Mutating an antibody Fv against a GntR family transcriptional regulator

The surface this Fv covered, on a GntR family transcriptional regulator from Microbacteriaceae, comprised an N-terminal strand with an available backbone edge, a loop carrying hydrophobic residues and a glutamate, and a largely nonpolar helix with the turn after it.

Target sequence: MLIRLDYASSIGLAEQIAGAVRQSIRDGVLSAGEGLPAARALASVLGVNVHTVFRAYSLLRVAGVVEVRQGRGARVLPPPEELPKDVVDAIEALVRGAASRGVVRQQLIRYLEEMS

Starting Fv: VH: EVQLVESGGGLVQPGGSLRLSCAASGFTFSIGAMHWVRQAPGKGLEWVASINLGDGSTSYADSVKGRFTISADTSKNTAYLQMNSLRAEDTAVYYCARLDFSDYDGRGTVSAGGFGYWGQGTLVTVSS VL: DIQMTQSPSSLSASVGDRVTITCRASQSISYWLAWYQQKPGKAPKLLIYSASSLESGVPSRFSGSRSGTDFTLTISSLQPEDFATYYCQQLFGDPFTFGQGTKVEIK

This is the structural model for those sequences.
Amino acid sequence: MLIRLDYASSIGLAEQIAGAVRQSIRDGVLSAGEGLPAARALASVLGVNVHTVFRAYSLLRVAGVVEVRQGRGARVLPPPEELPKDVVDAIEALVRGAASRGVVRQQLIRYLEEMS
Amino acid sequence: EVQLVESGGGLVQPGGSLRLSCAASGFTFSIGAMHWVRQAPGKGLEWVASINLGDGSTSYADSVKGRFTISADTSKNTAYLQMNSLRAEDTAVYYCARLDFSDYDGRGTVSAGGFGYWGQGTLVTVSS
Amino acid sequence: DIQMTQSPSSLSASVGDRVTITCRASQSISYWLAWYQQKPGKAPKLLIYSASSLESGVPSRFSGSRSGTDFTLTISSLQPEDFATYYCQQLFGDPFTFGQGTKVEIK
Repeated sequence: MLIRLDYASSIGLAEQIAGAVRQSIRDGVLSAGEGLPAARALASVLGVNVHTVFRAYSLLRVAGVVEVRQGRGARVLPPPEELPKDVVDAIEALVRGAASRGVVRQQLIRYLEEMS
Repeated sequence: EVQLVESGGGLVQPGGSLRLSCAASGFTFSIGAMHWVRQAPGKGLEWVASINLGDGSTSYADSVKGRFTISADTSKNTAYLQMNSLRAEDTAVYYCARLDFSDYDGRGTVSAGGFGYWGQGTLVTVSS
Repeated sequence: DIQMTQSPSSLSASVGDRVTITCRASQSISYWLAWYQQKPGKAPKLLIYSASSLESGVPSRFSGSRSGTDFTLTISSLQPEDFATYYCQQLFGDPFTFGQGTKVEIK
């Protein structure tokens, strides 16, 4: 997977880097257990501030996509365990129902985060 | 059209100094990174140094650390390689290179896939 | 440092042959590998990026693949213009090391 950065985008560079990593995992190019470059090395190749790469790796860590160790970069975590079928069916019905009513996924995600 | 043109090569004695230039055109110079890669006569490619144009940070191959300094002047669209304490093993063609870069319509696009743009190279000969 | 071991160091082949060149990384580098072609007196030319993605303007007879730390450049039907030296390079960590090169000679 190619990391393509668009400096004119309203999406920040850290989000773009994190999105490219997620896309590489979805495409099967980057597998569980594999490492990402150290943040300084990736920043050097891309020509972005190293703190942008730190933030990208932090976004991936918080999302449970990678584990991060200082000085060693990031490592792709195994995919989460599959959800039970009835839970998946309910989620699909929710997403379908929300889409038909004009509710965007960010609203659903925020609501789920607030549930205790 | 992206172009990279190296200059400043020549013959120099061991222990001498030389400054290489890489003049760039056809892209937004203030983003991305610039790299120097060298090739000794009849030998393979060796990465030498990189400069991050976004924050000015630099990195070097162990073979040149403490002797070479990479820099850039964004107002001149030029990267430099200052080479000090030159040795016979520094004899090589020196290329500047960068990642693929496309799009000047208000977007700077950089990919991490490989060095898509290279200059023609400039020869440095270190000989008594 | 990440070492890139490229093989063979040279090979001879006929026009139309299938040619494979391998590059092995000394540690996992994921997909952060590029392949270059270099003709005598010229700068290297990027062929393959991200291990398997074909650079724009490069003929489709060139392909790249990855198996763990082993990477392969394949030319499906060698053409006379493919006489060159080929290099791999890892972009996973500095120093961004190259393989030693493979010289492809046409019989």

All structures and changes in binding described here were computed, not measured. Numbering runs sequentially along each chain instead of following an antibody scheme. Binder residues carry VH or VL, and residues without a prefix belong to the target.

At the start, CDR-H3 lay along the strand, making backbone hydrogen bonds with I3, L5 and Y7. CDR-H2 covered the turn around G47, while VL aromatics lay against the loop and helix. Each mutant was made from the best design so far and compared with it.

1. With VH G32Y, the Fv was predicted to grip the target worse. This CDR-H1 glycine had sat at the fringe of Y7, L46 and G47, and the tyrosine packed against Y7 and G47. Added contact did not help, perhaps because the position needed glycine's small size or backbone freedom. The glycine stayed.

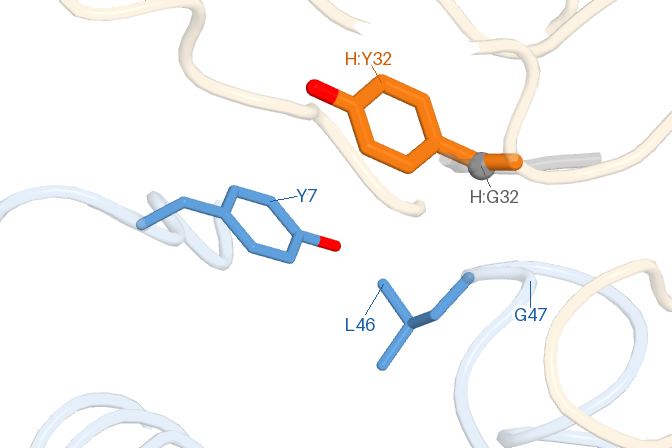
VH G32Y beside target Y7, L46 and G47, with the old side chain gray, the new one orange and target residues blue. In every panel, a dashed line is a polar contact in that particular model; the discussion ignores those that don't recur across predictions.

2. Introducing VL Y49F gave no real shift in predicted binding. This framework position rested against L2 with either ring, suggesting that the hydroxyl contributed little. The starting design remained the best so far.

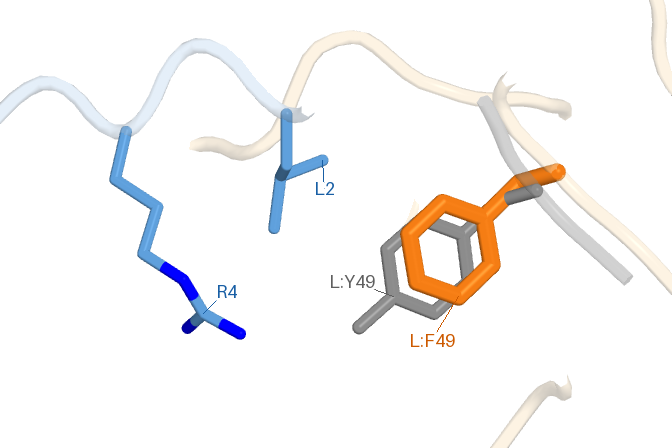
VL Y49F with target L2 and R4.

3. The VL L91P mutant was modelled as binding less tightly than the best design so far. In CDR-L3, leucine had only grazed V45, and proline grazed A41 and V45. Contacts also shifted in CDR-H2, where VH D55 traded its hydrogen bond to the V50 backbone for one to N49. Proline may have strained its loop, but the contacts gave no clear explanation. It was dropped.

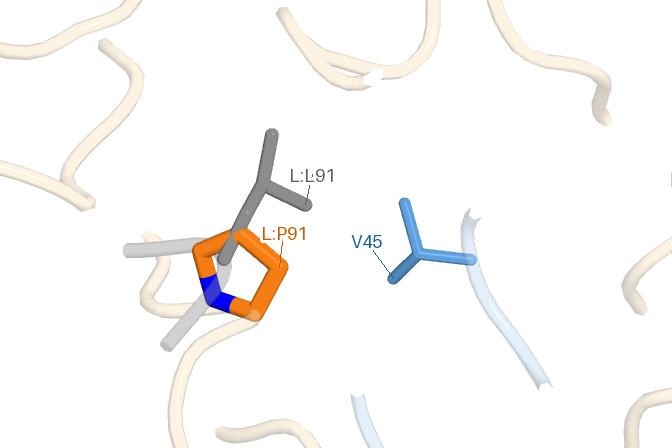
VL L91P with target V45.

4. Once VH H35L was in place, the Fv was expected to bind much as before. The CDR-H1 histidine had brushed S44 and V45, whereas leucine made no lasting target contact, so there was apparently little to lose. The mutation was not carried forward.

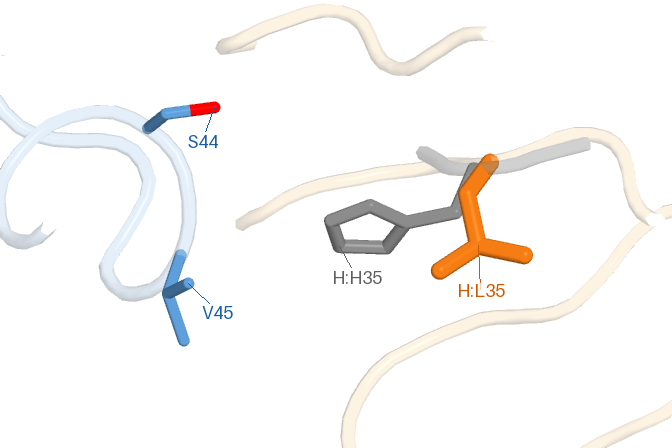
VH H35L with target S44 and V45.

5. The VH N52V mutant gained predicted affinity. In CDR-H2, asparagine had hydrogen-bonded to the backbone of A43 and V48 and leaned on G47. Valine gave up those bonds and packed against G47 and V48. Nearby, VH S59 gained a hydrogen bond to S44, and VH D55 switched from the V50 backbone to N49. A polar group must shed water to enter an interface, so a compact nonpolar side chain may have been the better bargain on this turn. This became the best design so far.

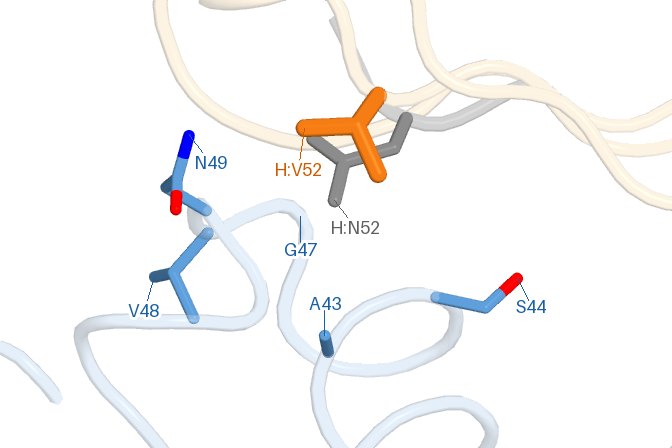
VH N52V with target A43, S44, G47, V48 and N49.

6. With VH D55T and VH G113Q together, the computed grip was weaker. Threonine replaced the CDR-H2 aspartate's hydrogen bond to N49 with simple packing. In CDR-H3, glutamine only skimmed L2 and I3, little more than glycine had done, and neighbouring VH A112 lost its packing on L46. Either loss could have mattered, and a new hydrogen bond from VL Y31 to S24 evidently did not compensate. Neither mutation was kept.

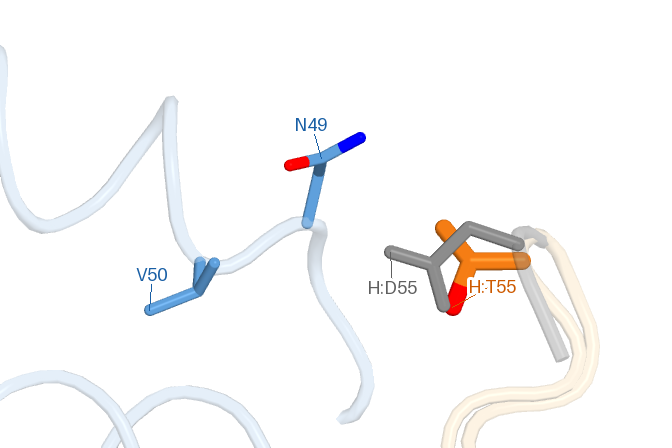
VH D55T with target N49 and V50.

7. Introducing VH G108I and VL S30P improved predicted binding. In CDR-H3, isoleucine preserved glycine's backbone hydrogen bond with Y7 and added no contact. In CDR-L1, serine had hardly reached L30, E34 and G35, while proline settled against L30 and E34. Both replacements restrict the backbone, so stiffer loops may have helped alongside the new packing, though their contributions could not be separated. Both were carried forward.

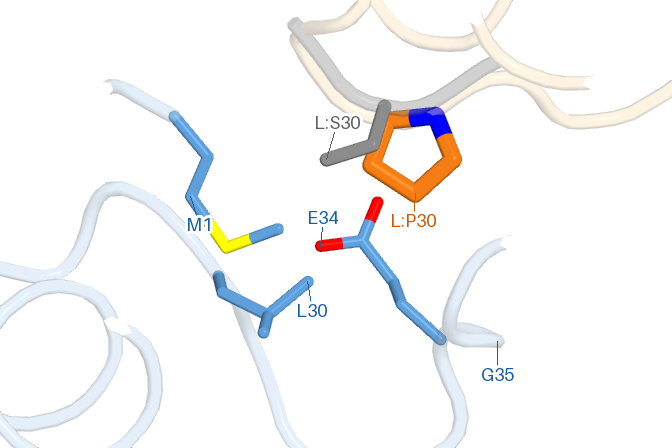
VL S30P with target M1, L30, E34 and G35.

8. The mutant carrying VH D55F and VH G113R was predicted to bind less tightly than the best design so far. Phenylalanine lay against V48 and N49 but could not keep aspartate's hydrogen bond to N49. Arginine reached L2, where glycine had made no steady contact, but brought its positive charge close to R4. The lost bond and charge repulsion were both plausible causes, and the pair was discarded.

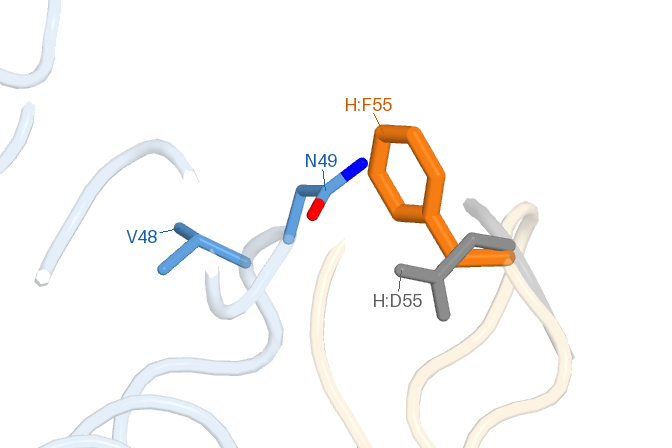
VH D55F with target V48 and N49.

9. Once VH V52N and VL P30S had restored the starting residues at those positions, the modelled Fv bound more loosely. Asparagine recovered its hydrogen bonds to the A43 and V48 backbone but lost valine's packing on V48, and VH D55 swung from N49 back to V50. Serine gave up proline's close fit against L30 and E34. This suggested that the restored hydrogen bonds were worth less than what valine and proline jointly offered, and those residues stayed.

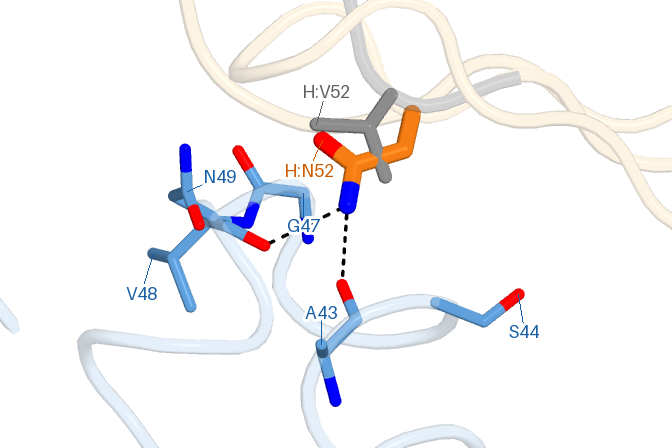
VH V52N with target A43, S44, G47, V48 and N49.

10. The mutant with VH T109Y and VL Y31D roughly kept its predicted affinity. The new CDR-H3 tyrosine extended threonine's packing on R4 to include D6. The CDR-L1 aspartate retained contact with V29, packed against M1 and hydrogen-bonded to the M1 backbone, while VL R66 gained a hydrogen bond to the V29 backbone. The contacts did not explain why these additions brought no benefit. Neither mutation was retained.

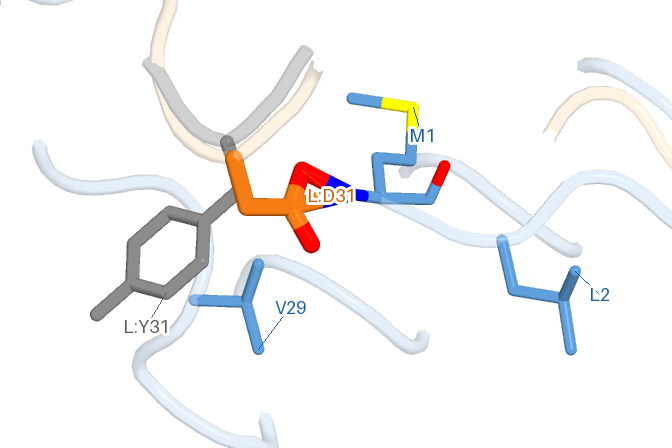
VL Y31D with target M1, L2 and V29.

11. With VH L99F and VL F92K, the Fv was computed to hold the target less well. The CDR-H3 leucine had covered V45 and L46, but phenylalanine engaged only V45. In CDR-L3, the original ring had spanned G35, L36 and P37, whereas lysine kept only P37. Both mutations reduced nonpolar packing, so either could have been responsible. Both were dropped.

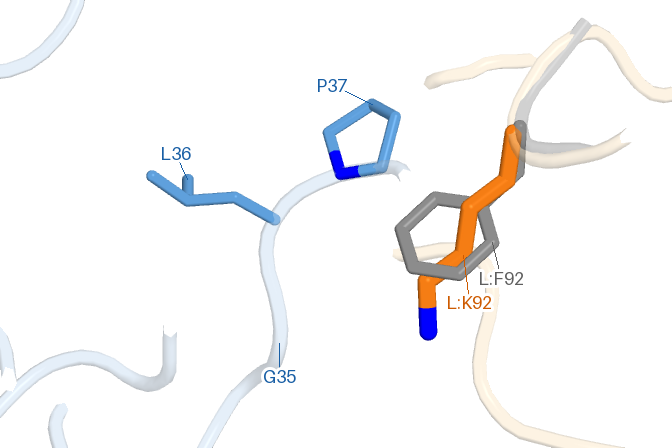
VL F92K with target G35, L36 and P37.

12. Introducing VH G32Y and VH G106D produced a large decline in predicted binding. This time the tyrosine merely brushed G47. In CDR-H3, aspartate exchanged glycine's faint contact with A8 for a faint one with Y7, and VH S59 lost its hydrogen bond to S44. These modest changes hardly explained the size of the drop, though replacing glycines may have disturbed the loops. VH G32Y had already hurt alone, but VH G106D was never tested separately. Both glycines stayed.

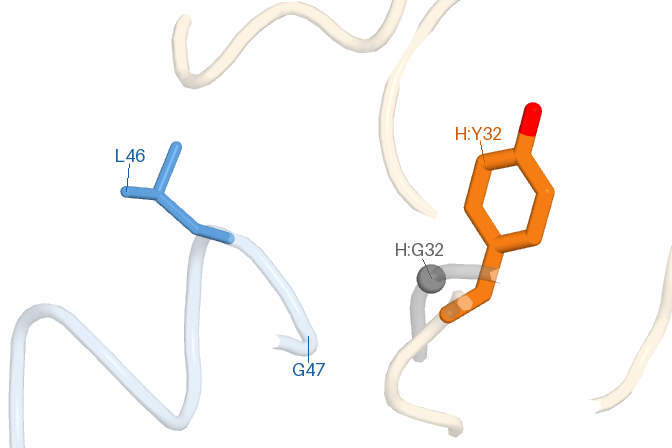
VH G32Y with target L46 and G47.

13. The mutant combining VH S111Q and VH A112S was predicted to bind more tightly than the best design so far. In CDR-H3, VH S111 had scarcely touched I3 and R4, while the longer glutamine packed against L2 and hydrogen-bonded to R4. VH S112 kept alanine's backbone pairing with I3, added a further hydrogen bond to that backbone, and packed against I3 instead of L46. Neutral polar side chains apparently reinforced the strand pairing, although neither could be credited alone. Both were carried forward.

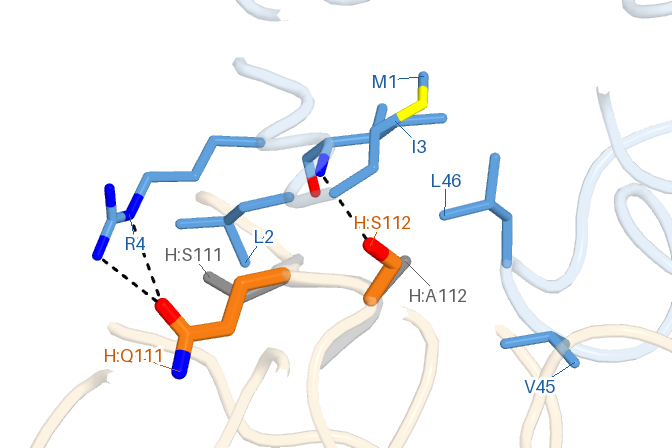
VH S111Q and VH A112S with target M1, L2, I3, R4, V45 and L46.

14. Once VL F92Y was made, the Fv was expected to bind about as before. Tyrosine preserved the ring's packing across G35, L36 and P37 and added hydrogen bonds to the G35 and L36 backbone. These may only have repaid the cost of taking the hydroxyl out of water. Phenylalanine was retained.

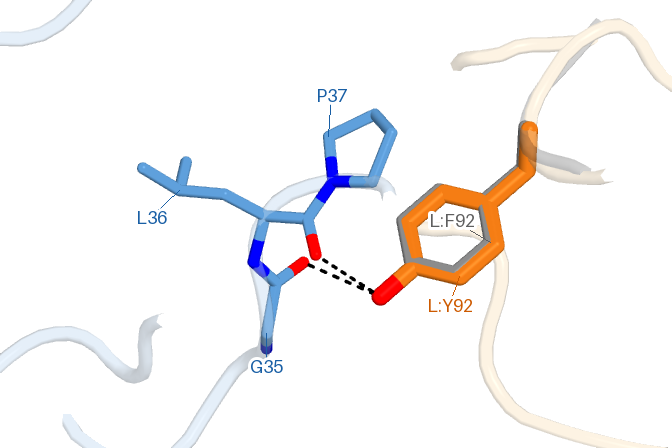
VL F92Y with target G35, L36 and P37.

The best design overall was mutant 13, carrying VH N52V, VH G108I, VH S111Q, VH A112S and VL S30P. Its predicted binding was far better than that of the starting Fv, and its interface was modelled with confidence.

Final Fv: VH: EVQLVESGGGLVQPGGSLRLSCAASGFTFSIGAMHWVRQAPGKGLEWVASIVLGDGSTSYADSVKGRFTISADTSKNTAYLQMNSLRAEDTAVYYCARLDFSDYDGRITVQSGGFGYWGQGTLVTVSS VL: DIQMTQSPSSLSASVGDRVTITCRASQSIPYWLAWYQQKPGKAPKLLIYSASSLESGVPSRFSGSRSGTDFTLTISSLQPEDFATYYCQQLFGDPFTFGQGTKVEIK

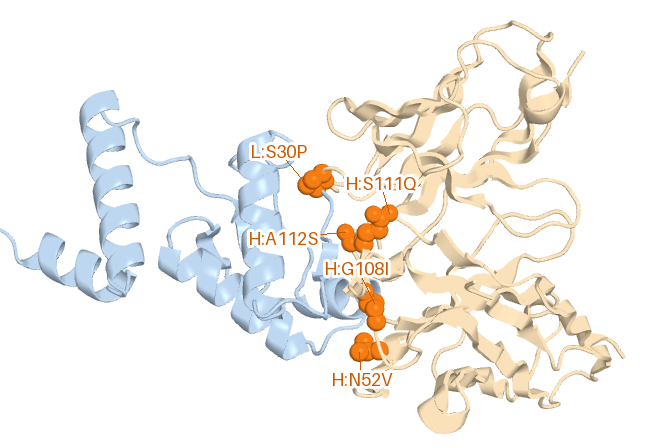
The whole final complex, with the target pale blue, the binder pale orange and side chains that differ from the start as orange spheres.

For this target, the predictions favored a CDR-H3 that paired with the N-terminal strand through the backbones of VH I108, VH V110 and VH S112, supported by neutral polar side chains at VH 111 and VH 112. They favored compact nonpolar residues at VH 52 against the turn and VH 99 against the helix, plus proline at VL 30 in combination with VH I108. The best design also kept VH D55 bonded to N49 and an aromatic ring at VL 92 across G35 to P37. Packing by VL W32 and VL F96, and salt bridges from VH R107 to D6 and VL R66 to E34, were present at both start and finish, but those residues were never mutated.

The predictions disfavored tyrosine at VH 32 and proline at VL 91. On the less direct evidence of paired mutations, they also argued against replacing VH D55, putting a long or positive side chain at VH 113 near R4, enlarging VH L99, or removing the ring at VL 92.